Biochemist: A tyrosine on a short helix, next to a leucine, marks the site on our target, a DUF6968 domain-containing protein from Alphaproteobacteria.

The target sequence is MAFVERTFSAPEGEVLAHFEAPYLAPGGEYRCRWRIQWPDRISSQETAGIDSIQALMLAMRRARLDLEQSDCLKAGTLTYLDQTDLDLPPGWGLGPLYDSGRPPVE

The starting design, a 91-residue minibinder, is SNIEIKVRISQEGDVKVVEIKVTSEEFVVRIEVNIGKDKVVAVIVQGDRVVEAVLLKEVAENFLKEKLSEFLPGKEDTVEKLLKIIMKEVN

Co-folded model of the target and the binder:
Amino acid sequence: MAFVERTFSAPEGEVLAHFEAPYLAPGGEYRCRWRIQWPDRISSQETAGIDSIQALMLAMRRARLDLEQSDCLKAGTLTYLDQTDLDLPPGWGLGPLYDSGRPPVE
Amino acid sequence: SNIEIKVRISQEGDVKVVEIKVTSEEFVVRIEVNIGKDKVVAVIVQGDRVVEAVLLKEVAENFLKEKLSEFLPGKEDTVEKLLKIIMKEVN
């Protein structure tokens, strides 16, 4: 069951981002399970943070990165409230701890 | 099983950056660990699978062992080698 969620519009149907409530793992980190439900596929992943807010924020950031790599957004057809700005935490520009060392995909 | 591990270690300001690419016939796994004063940010990527974590240094080894084992099932020797490489730079 989602703790928080957002629905986006695409020509093929709705795209849903689901974030479960962050939880404290036995190792002492907080984890947040999240998924994006596309009309034709579902991706499900997990982030970890030092506290529950950070785990959730990282999950929303990763969801934004997934959505930004989609063909629908590249084509301008994935929208939130009729705009292509997805209103999620920024993927990059957070400083060298978070931005440096990212692999070039392709 | 022929597994290749490529490692690049660099510095960006106060942040040490460890980049690792693990390649075999069957998979490519990319690992990035950005090491600050008290914490690390780790990203592990294999195709569409991604894990991102911000961790205190004392939590990092166990977390990374768990996740690397999930990305590299049955490759325990490779996981231990990767952990050695990463934790040498974290500590």
């Amino acid at each position: 069951m989602a703790f928080v969620e957002r629905t986006f519009s695409a020509p093929e149907g709705e795209v849903l981002a689901h974030f479960e409530a962050p939880y404290l793992a036995p190792g002492g980190e907080y984890r947040c399970r999240w998924r994006i439900q596309w009309p034709d596929r579902i991706s499900s992943q997990e982030t970890a943070g030092i506290d529950s807010i950070q785990a959730l924020m990282l999950a929303m950031r990763r969801a934004r990165l997934d959505l930004e790599q989609s063909d629908c957004l590249k084509a301008g057809t994935l929208t939130y409230l009729d705009q292509t700005d997805l209103d999620l935490p920024p993927g990059w520009g957070l400083g060298p701890l978070y931005d440096s060392g990212r692999p070039p995909v392709e | 099983s022929n597994i290749e591990i490529k490692v690049r270690i660099s510095q960006e300001g106060d942040v040490k950056v460890v980049e690792i690419k693990v390649t075999s016939e069957e998979f490519v796994v990319r690992i990035e660990v950005n090491i600050g004063k008290d914490k690390v940010v780790a990203v592990i990527v294999q195709g569409d699978r991604v894990v991102e974590a911000v961790l205190l240094k004392e939590v990092a080894e166990n977390f990374l062992k768990e996740k690397l084992s999930e990305f590299l099932p049955g490759k325990e020797d490779t996981v231990e080698k990767l952990l050695k490489i990463i934790m040498k730079e974290v500590n």

How do they meet?

Structural biologist: All the structures here are computed, so every effect on binding is a prediction rather than a measurement. The binder's fifth strand pairs with the target strand around Ala48. Its neighboring strands cover that tyrosine, Tyr98, along with Leu97 and the loop beyond, while its first helix lies against target Glu29 and Arg31.

Biochemist: Say whether Glu52→Asp/Leu56→Lys in the binder raises binding.

Structural biologist: It doesn't; predicted binding is about flat, so the starting design remains our reference, the best so far. On the fifth strand, Asp52 keeps the backbone hydrogen bond to target Ala48 and the salt bridges to Arg61 and Arg62, but the shorter side chain stops packing on Leu58 and Arg62. Lys56 rests on target Ile50, as leucine does.

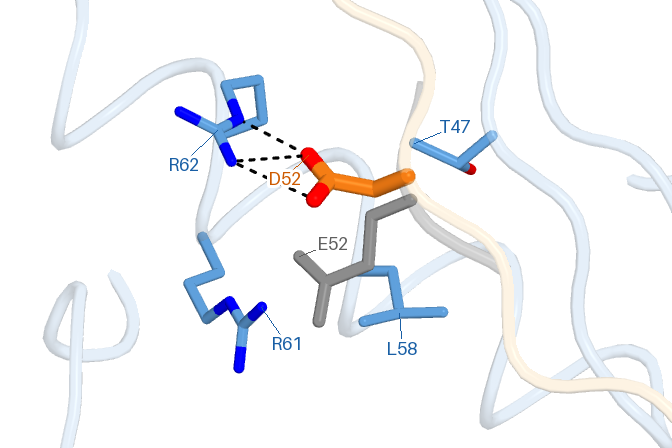
Glu52→Asp near target Leu58, Arg61 and Arg62, with the old side chain gray, the new one orange and target residues blue. The close-ups each come from a single predicted structure, whose polar contacts are dashed; a bond that most other predictions lack is treated as absent in the text.

Biochemist: Tell me if Ile3→Ser/Leu55→Ile/Lys67→Ile compromises binding.

Structural biologist: Yes, severely, in the prediction. Position 55 stops packing on target Glu29 and only grazes Ile50. In the first helix, Ile67 cannot keep lysine's salt bridge to target Glu46, and binder Val59 and Phe63 lose contacts too. Position 3 has no steady target contact either way. The helix side seems to loosen, though no single mutation can be blamed.

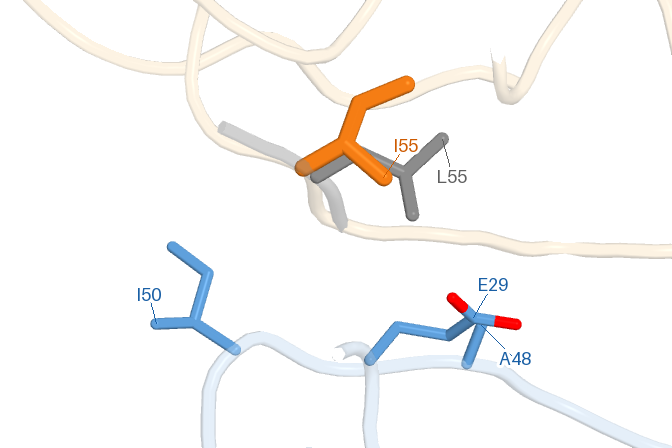
Leu55→Ile with target Glu29, Ala48 and Ile50.

Biochemist: Does Val15→Ile/Glu32→Gln/Glu66→Trp make this a better binder?

Structural biologist: No, a worse one, as modeled. Ile15, on the second strand, extends its packing to target Ser100, and Gln32, on the third, hydrogen-bonds to that residue's backbone. But Trp66 trades a salt bridge with target Arg31 for packing, while binder Val59 loses Glu29 and Phe63 loses Arg31. The helix's losses may outweigh the strands' gains.

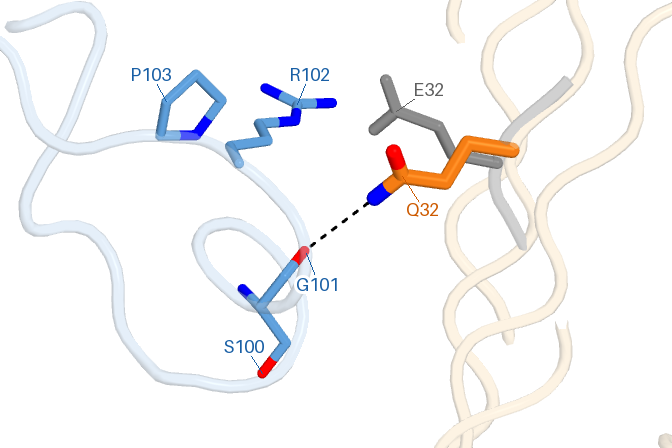
Glu32→Gln beside the target stretch from Ser100 to Pro103.

Biochemist: How does the Glu52→Asp/Leu56→Ile variant fare against the reference?

Structural biologist: It fares far worse in the prediction, with no reliable bound arrangement from which to read contacts. Asp52 is tolerated alongside Lys56, so suspicion falls on Ile56. Its branch close to the backbone may fit poorly by target Ile50.

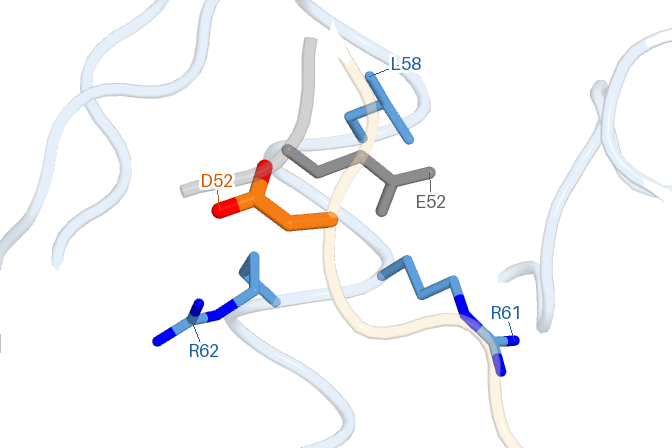
Glu52→Asp with target Leu58, Arg61 and Arg62.

Biochemist: Say whether Glu32→Arg/Glu52→Lys raises binding.

Structural biologist: It doesn't; it lowers predicted binding sharply. Arg32 packs on target Ser100 in place of Gly101. Lys52 makes new hydrogen bonds to the target backbone at Glu46 and Tyr98, but forfeits both salt bridges. A positive charge facing target Arg61 and Arg62 is the likely problem, although this pair doesn't isolate it.

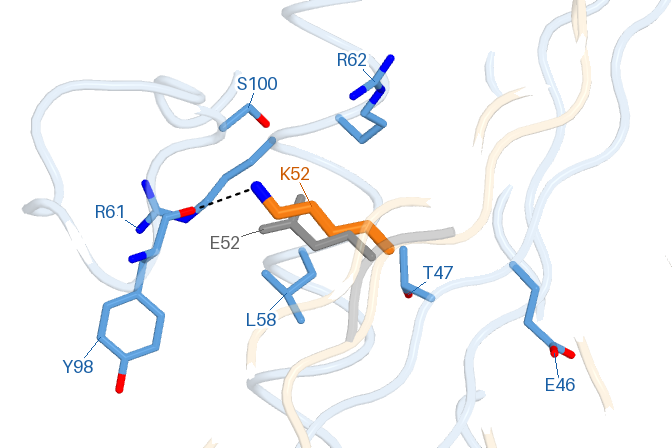
Glu52→Lys with target Glu46, Arg61, Arg62 and Tyr98.

Biochemist: Tell me if Glu76→Pro compromises binding.

Structural biologist: No, computed binding is intact, at about the same level. Position 76 is in the binder's second helix, and neither residue makes steady contact with the target. We keep the glutamate.

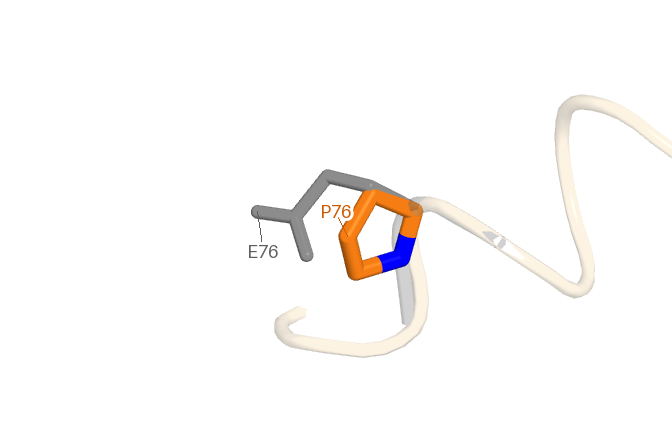
Glu76→Pro, with no target residue close enough to draw.

Biochemist: Does Glu32→Tyr make this a better binder?

Structural biologist: No, it's predicted to be much the same. The ring keeps the packing on target Gly101 and adds Pro103, while binder Asn34 picks up Ser100. Extra contact with this loop doesn't necessarily pay, and the reference stands.

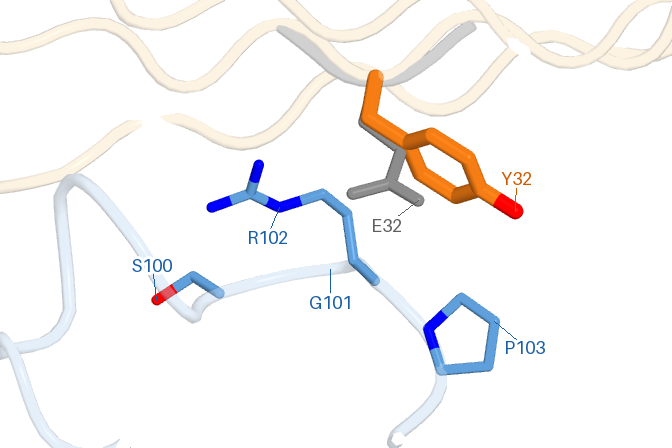
Glu32→Tyr with target Ser100, Gly101, Arg102 and Pro103.

Biochemist: How does Val54→Leu/Glu66→Leu compare with the reference?

Structural biologist: It fares much worse, as modeled. Binder Val54 sits among target Ile50, Gln54, Leu58 and Tyr98; leucine keeps the backbone bond to Ala48 but loses Leu58. Leu66 gives up the salt bridge to target Arg31, and binder Phe63 loses that arginine too. A poorer fit in a snug pocket, the missing charge, or both could be responsible.

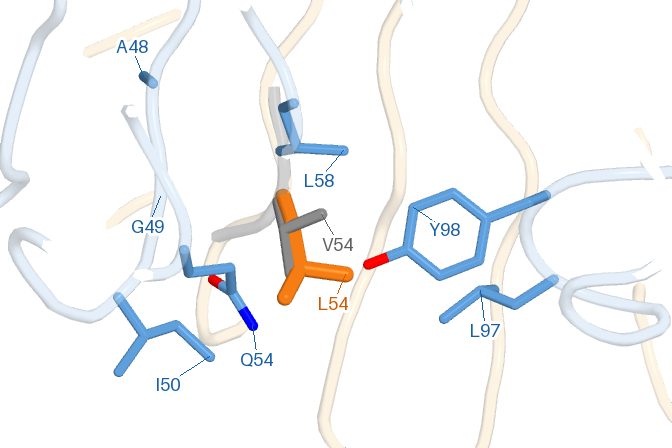
Val54→Leu among target Ala48, Ile50, Gln54, Leu58 and Tyr98.

Biochemist: Say whether Val41→Phe/Glu52→Asp/Thr78→Val raises binding.

Structural biologist: It does, in the prediction, and all three mutations enter the reference. Phe41, on the fourth strand, packs on target Leu97 and Tyr98 as valine does, but offers a broader nonpolar face. Asp52 retains both salt bridges, and position 78, in the second helix, has no steady target contact. The gain comes despite lost backbone bonds from binder Asp48 and Val50 to target Gln45. The ring is a plausible cause, though not isolated here.

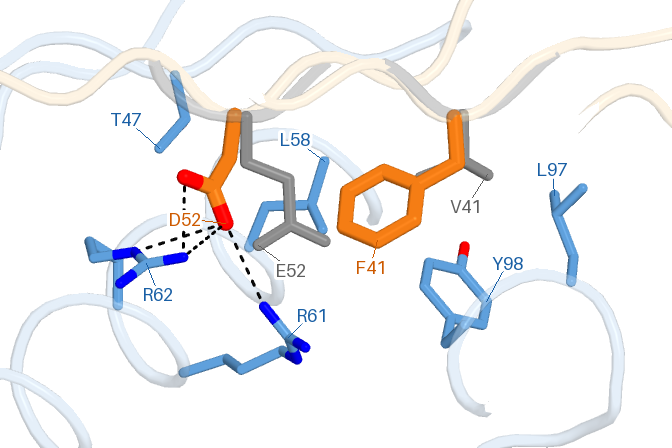
Glu52→Asp and Val41→Phe with target Arg61, Arg62, Leu97 and Tyr98.

Biochemist: Tell me if Phe41→Leu compromises binding.

Structural biologist: Yes, predicted binding is badly compromised, and the complex has no dependable pose. Leucine may be the wrong shape for target Leu97 and Tyr98. Size alone can't explain it, since the starting design docks with the smaller valine.

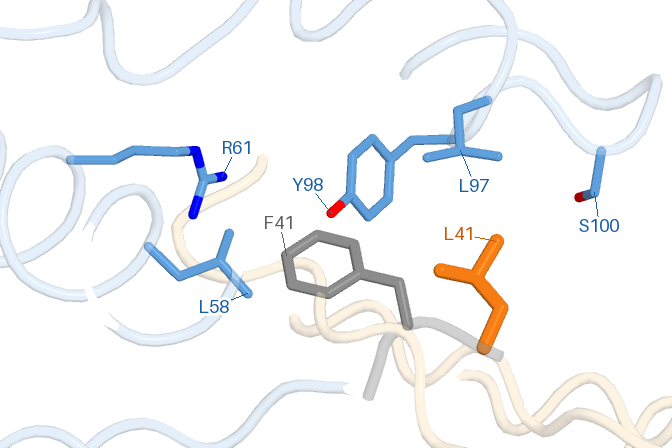
Phe41→Leu near target Leu58, Arg61, Leu97 and Tyr98.

Biochemist: Does Leu56→Lys alone make this a better binder?

Structural biologist: Yes, by the prediction it does, and Lys56 is carried forward. It still packs on target Ile50, presumably through its hydrocarbon stem, leaving the charge to face water. Elsewhere, binder Glu32 hydrogen-bonds to target Ser100, Phe41 reaches Leu58, and Val50 regains its backbone bond to Gln45. The earlier variant with Lys56 and Asp52 shows no gain, so the benefit may depend on context.

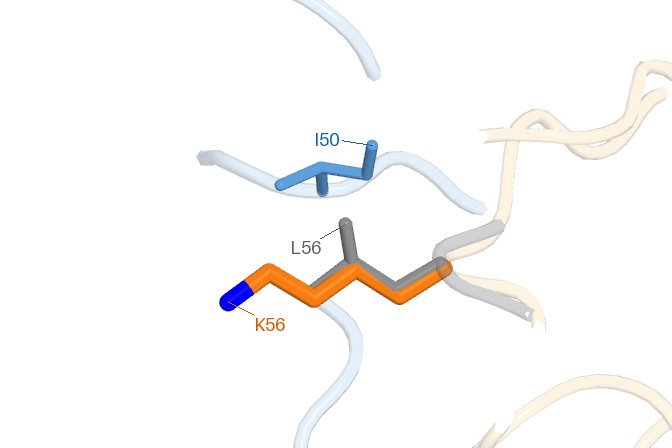
Leu56→Lys beside target Ile50.

Biochemist: How does Val45→Arg fare against the reference?

Structural biologist: About equally, as computed, so it isn't kept. Valine at this fourth-strand position has no steady target contact. Arginine reaches target Asp66 to form a salt bridge, but also comes close to Arg62, so attraction and repulsion may cancel.

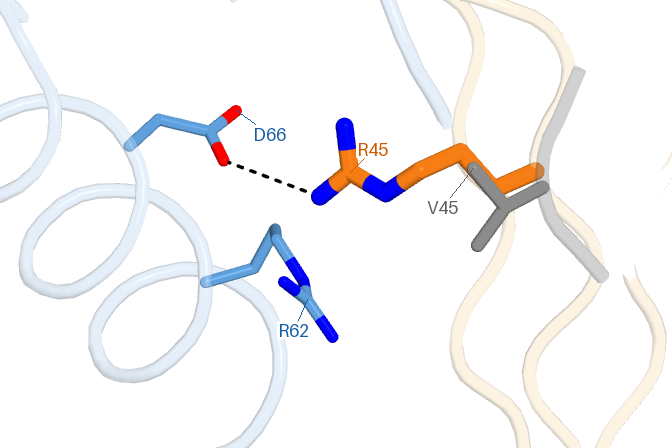
Val45→Arg with target Arg62 and Asp66.

Biochemist: Say whether Phe63→Tyr raises binding.

Structural biologist: It doesn't; modeled binding is essentially level. Either ring packs from the first helix onto target Glu29, Arg31 and Ala48. The added hydroxyl gains no hydrogen bond to the target, and phenylalanine stays.

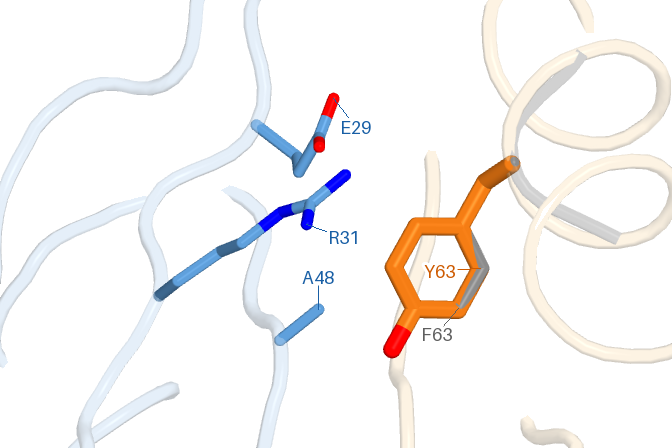
Phe63→Tyr against target Glu29, Arg31 and Ala48.

Biochemist: Tell me if the reversion Phe41→Val compromises binding.

Structural biologist: Yes, predicted binding is weaker. Valine still touches target Leu97 and Tyr98 but falls short of Leu58. This single mutation shows that Phe41 itself contributes, probably by covering more of that nonpolar patch.

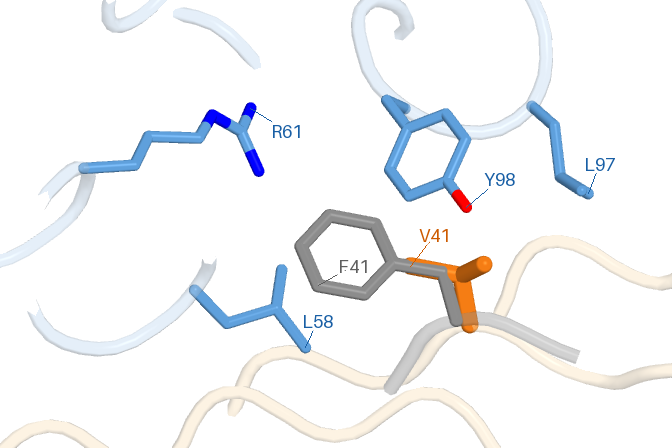
Phe41→Val with target Leu58, Arg61, Leu97 and Tyr98.

Biochemist: Does Val17→Gln make this a better binder?

Structural biologist: No, it's no different to speak of in the prediction. In the reference, Val17 packs from the second strand on target Ser100, whereas glutamine only brushes Pro96 and Ser100. That contact appears to matter little, and we retain valine.

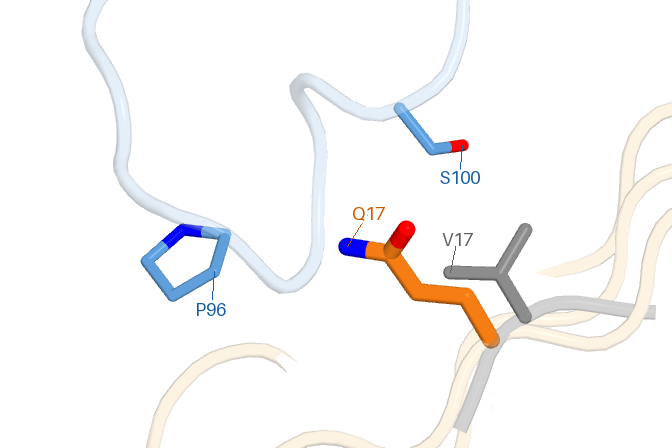
Val17→Gln near target Pro96 and Ser100.

Biochemist: How does Glu12→Val compare with the reference?

Structural biologist: It's expected to bind about equally, so Glu12 stays. On the first strand, glutamate packs on target Ser100, while valine makes only glancing contact there and at Pro96. Binder Glu32 shifts its hydrogen bond from Ser100 to the Gly101 backbone. This edge of the interface looks forgiving.

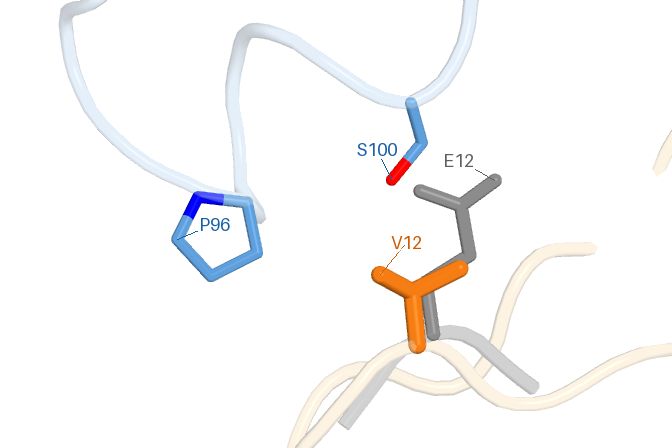
Glu12→Val near target Pro96 and Ser100.

Biochemist: Say whether Val15→Ile/Glu32→Arg raises binding.

Structural biologist: It does, as modeled, and the pair joins the reference. Ile15 adds target Ser100 to its packing on Pro96 and Leu97. Arg32 hydrogen-bonds to the Ser100 backbone and packs on Gly101. Binder Glu12 and Asn34 also gain bonds to that loop's backbone, although Phe41 loses Leu58. A closer hold on the loop may explain the gain, but the credit can't be divided. Each mutation also appears in an earlier losing variant, where its companions may mask a benefit.

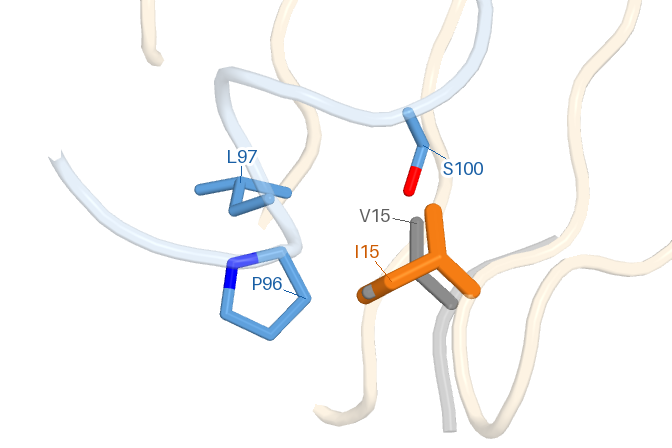
Val15→Ile with target Pro96, Leu97 and Ser100.

Biochemist: Tell me if Val17→Glu/Arg32→Glu/Val50→Ile compromises binding.

Structural biologist: Yes, computed binding falls. Glu17 still packs on target Ser100, and Glu32 hydrogen-bonds to Ser100 and Gly101, but binder Glu12 and Ile15 both lose contacts with that loop. On the fifth strand, Ile50 keeps the backbone bond to target Gln45 and the packing on Arg62, but stops packing on Gln45. Crowding acidic side chains near Glu12 may be unfavorable, though the three mutations aren't separated.

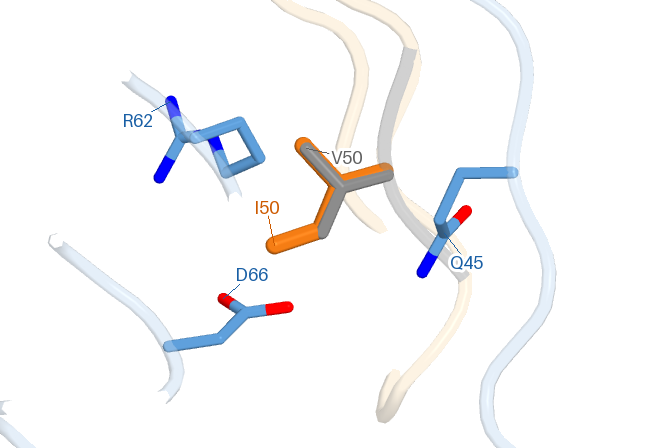
Val50→Ile with target Gln45, Arg62 and Asp66.

Biochemist: Does Asn34→Ala/Val51→Arg/Ala53→Leu make this a better binder?

Structural biologist: No, a far worse one, in the prediction. Alanine lacks the amide with which third-strand Asn34 bonds to the target backbone at Leu97 and Ser100, and binder Glu12, Ile15 and Val17 lose loop contacts as well. On the fifth strand, Arg51 goes from valine's light touch to a hydrogen bond with target Gln45, while Leu53 loses alanine's close packing on Ala48. Both the loosened loop and the extra bulk at the strand pairing could contribute.

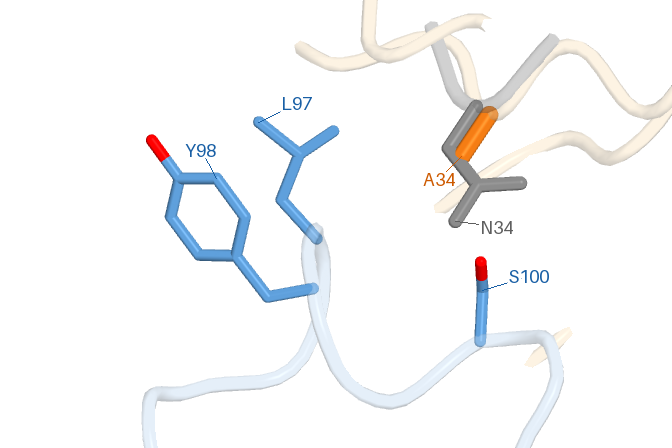
Asn34→Ala with target Leu97, Tyr98 and Ser100.

Biochemist: Which design comes out best overall?

Structural biologist: The one carrying Val15→Ile/Glu32→Arg/Val41→Phe/Glu52→Asp/Leu56→Lys/Thr78→Val. It is predicted to bind far better than the starting design, with a confidently modeled interface.

Its sequence is SNIEIKVRISQEGDIKVVEIKVTSEEFVVRIRVNIGKDKVFAVIVQGDRVVDAVLKKEVAENFLKEKLSEFLPGKEDVVEKLLKIIMKEVN

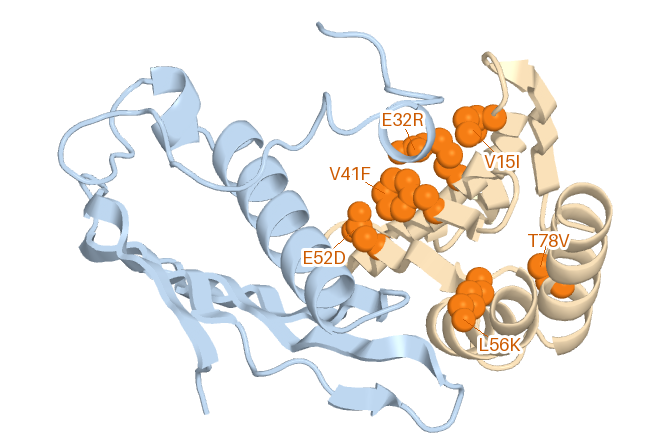
The final complex, with the target pale blue, the binder pale orange and the side chains that differ from the start as orange spheres.

Biochemist: What does this target want from a binder?

Structural biologist: The predictions favor a strand paired with the target backbone at Gln45, Ala48 and Ile50, through binder positions 50, 52 and 54. They favor an acidic residue at 52 facing target Arg61 and Arg62, phenylalanine at 41 on Leu97 and Tyr98, and lysine at 56 along Ile50. Those choices at 41 and 56 have the support of single mutations.

With less direct evidence, they favor Ile15 and Arg32 together against the target's Ser100 loop, the amide of Asn34 on the nearby backbone, and compact side chains at 53 and 54. On the helix side, the best design retains Leu55 on target Glu29, an aromatic ring at 63, and Glu66 and Lys67 paired with target Arg31 and Glu46. Binder positions 12, 17, 45 and 76 each tolerate the single substitution tried.

The modeled losses argue against leucine or valine at 41 and, from combined mutations, against isoleucine at 56, a positive charge at 52, and trading the helix's salt bridges for nonpolar side chains.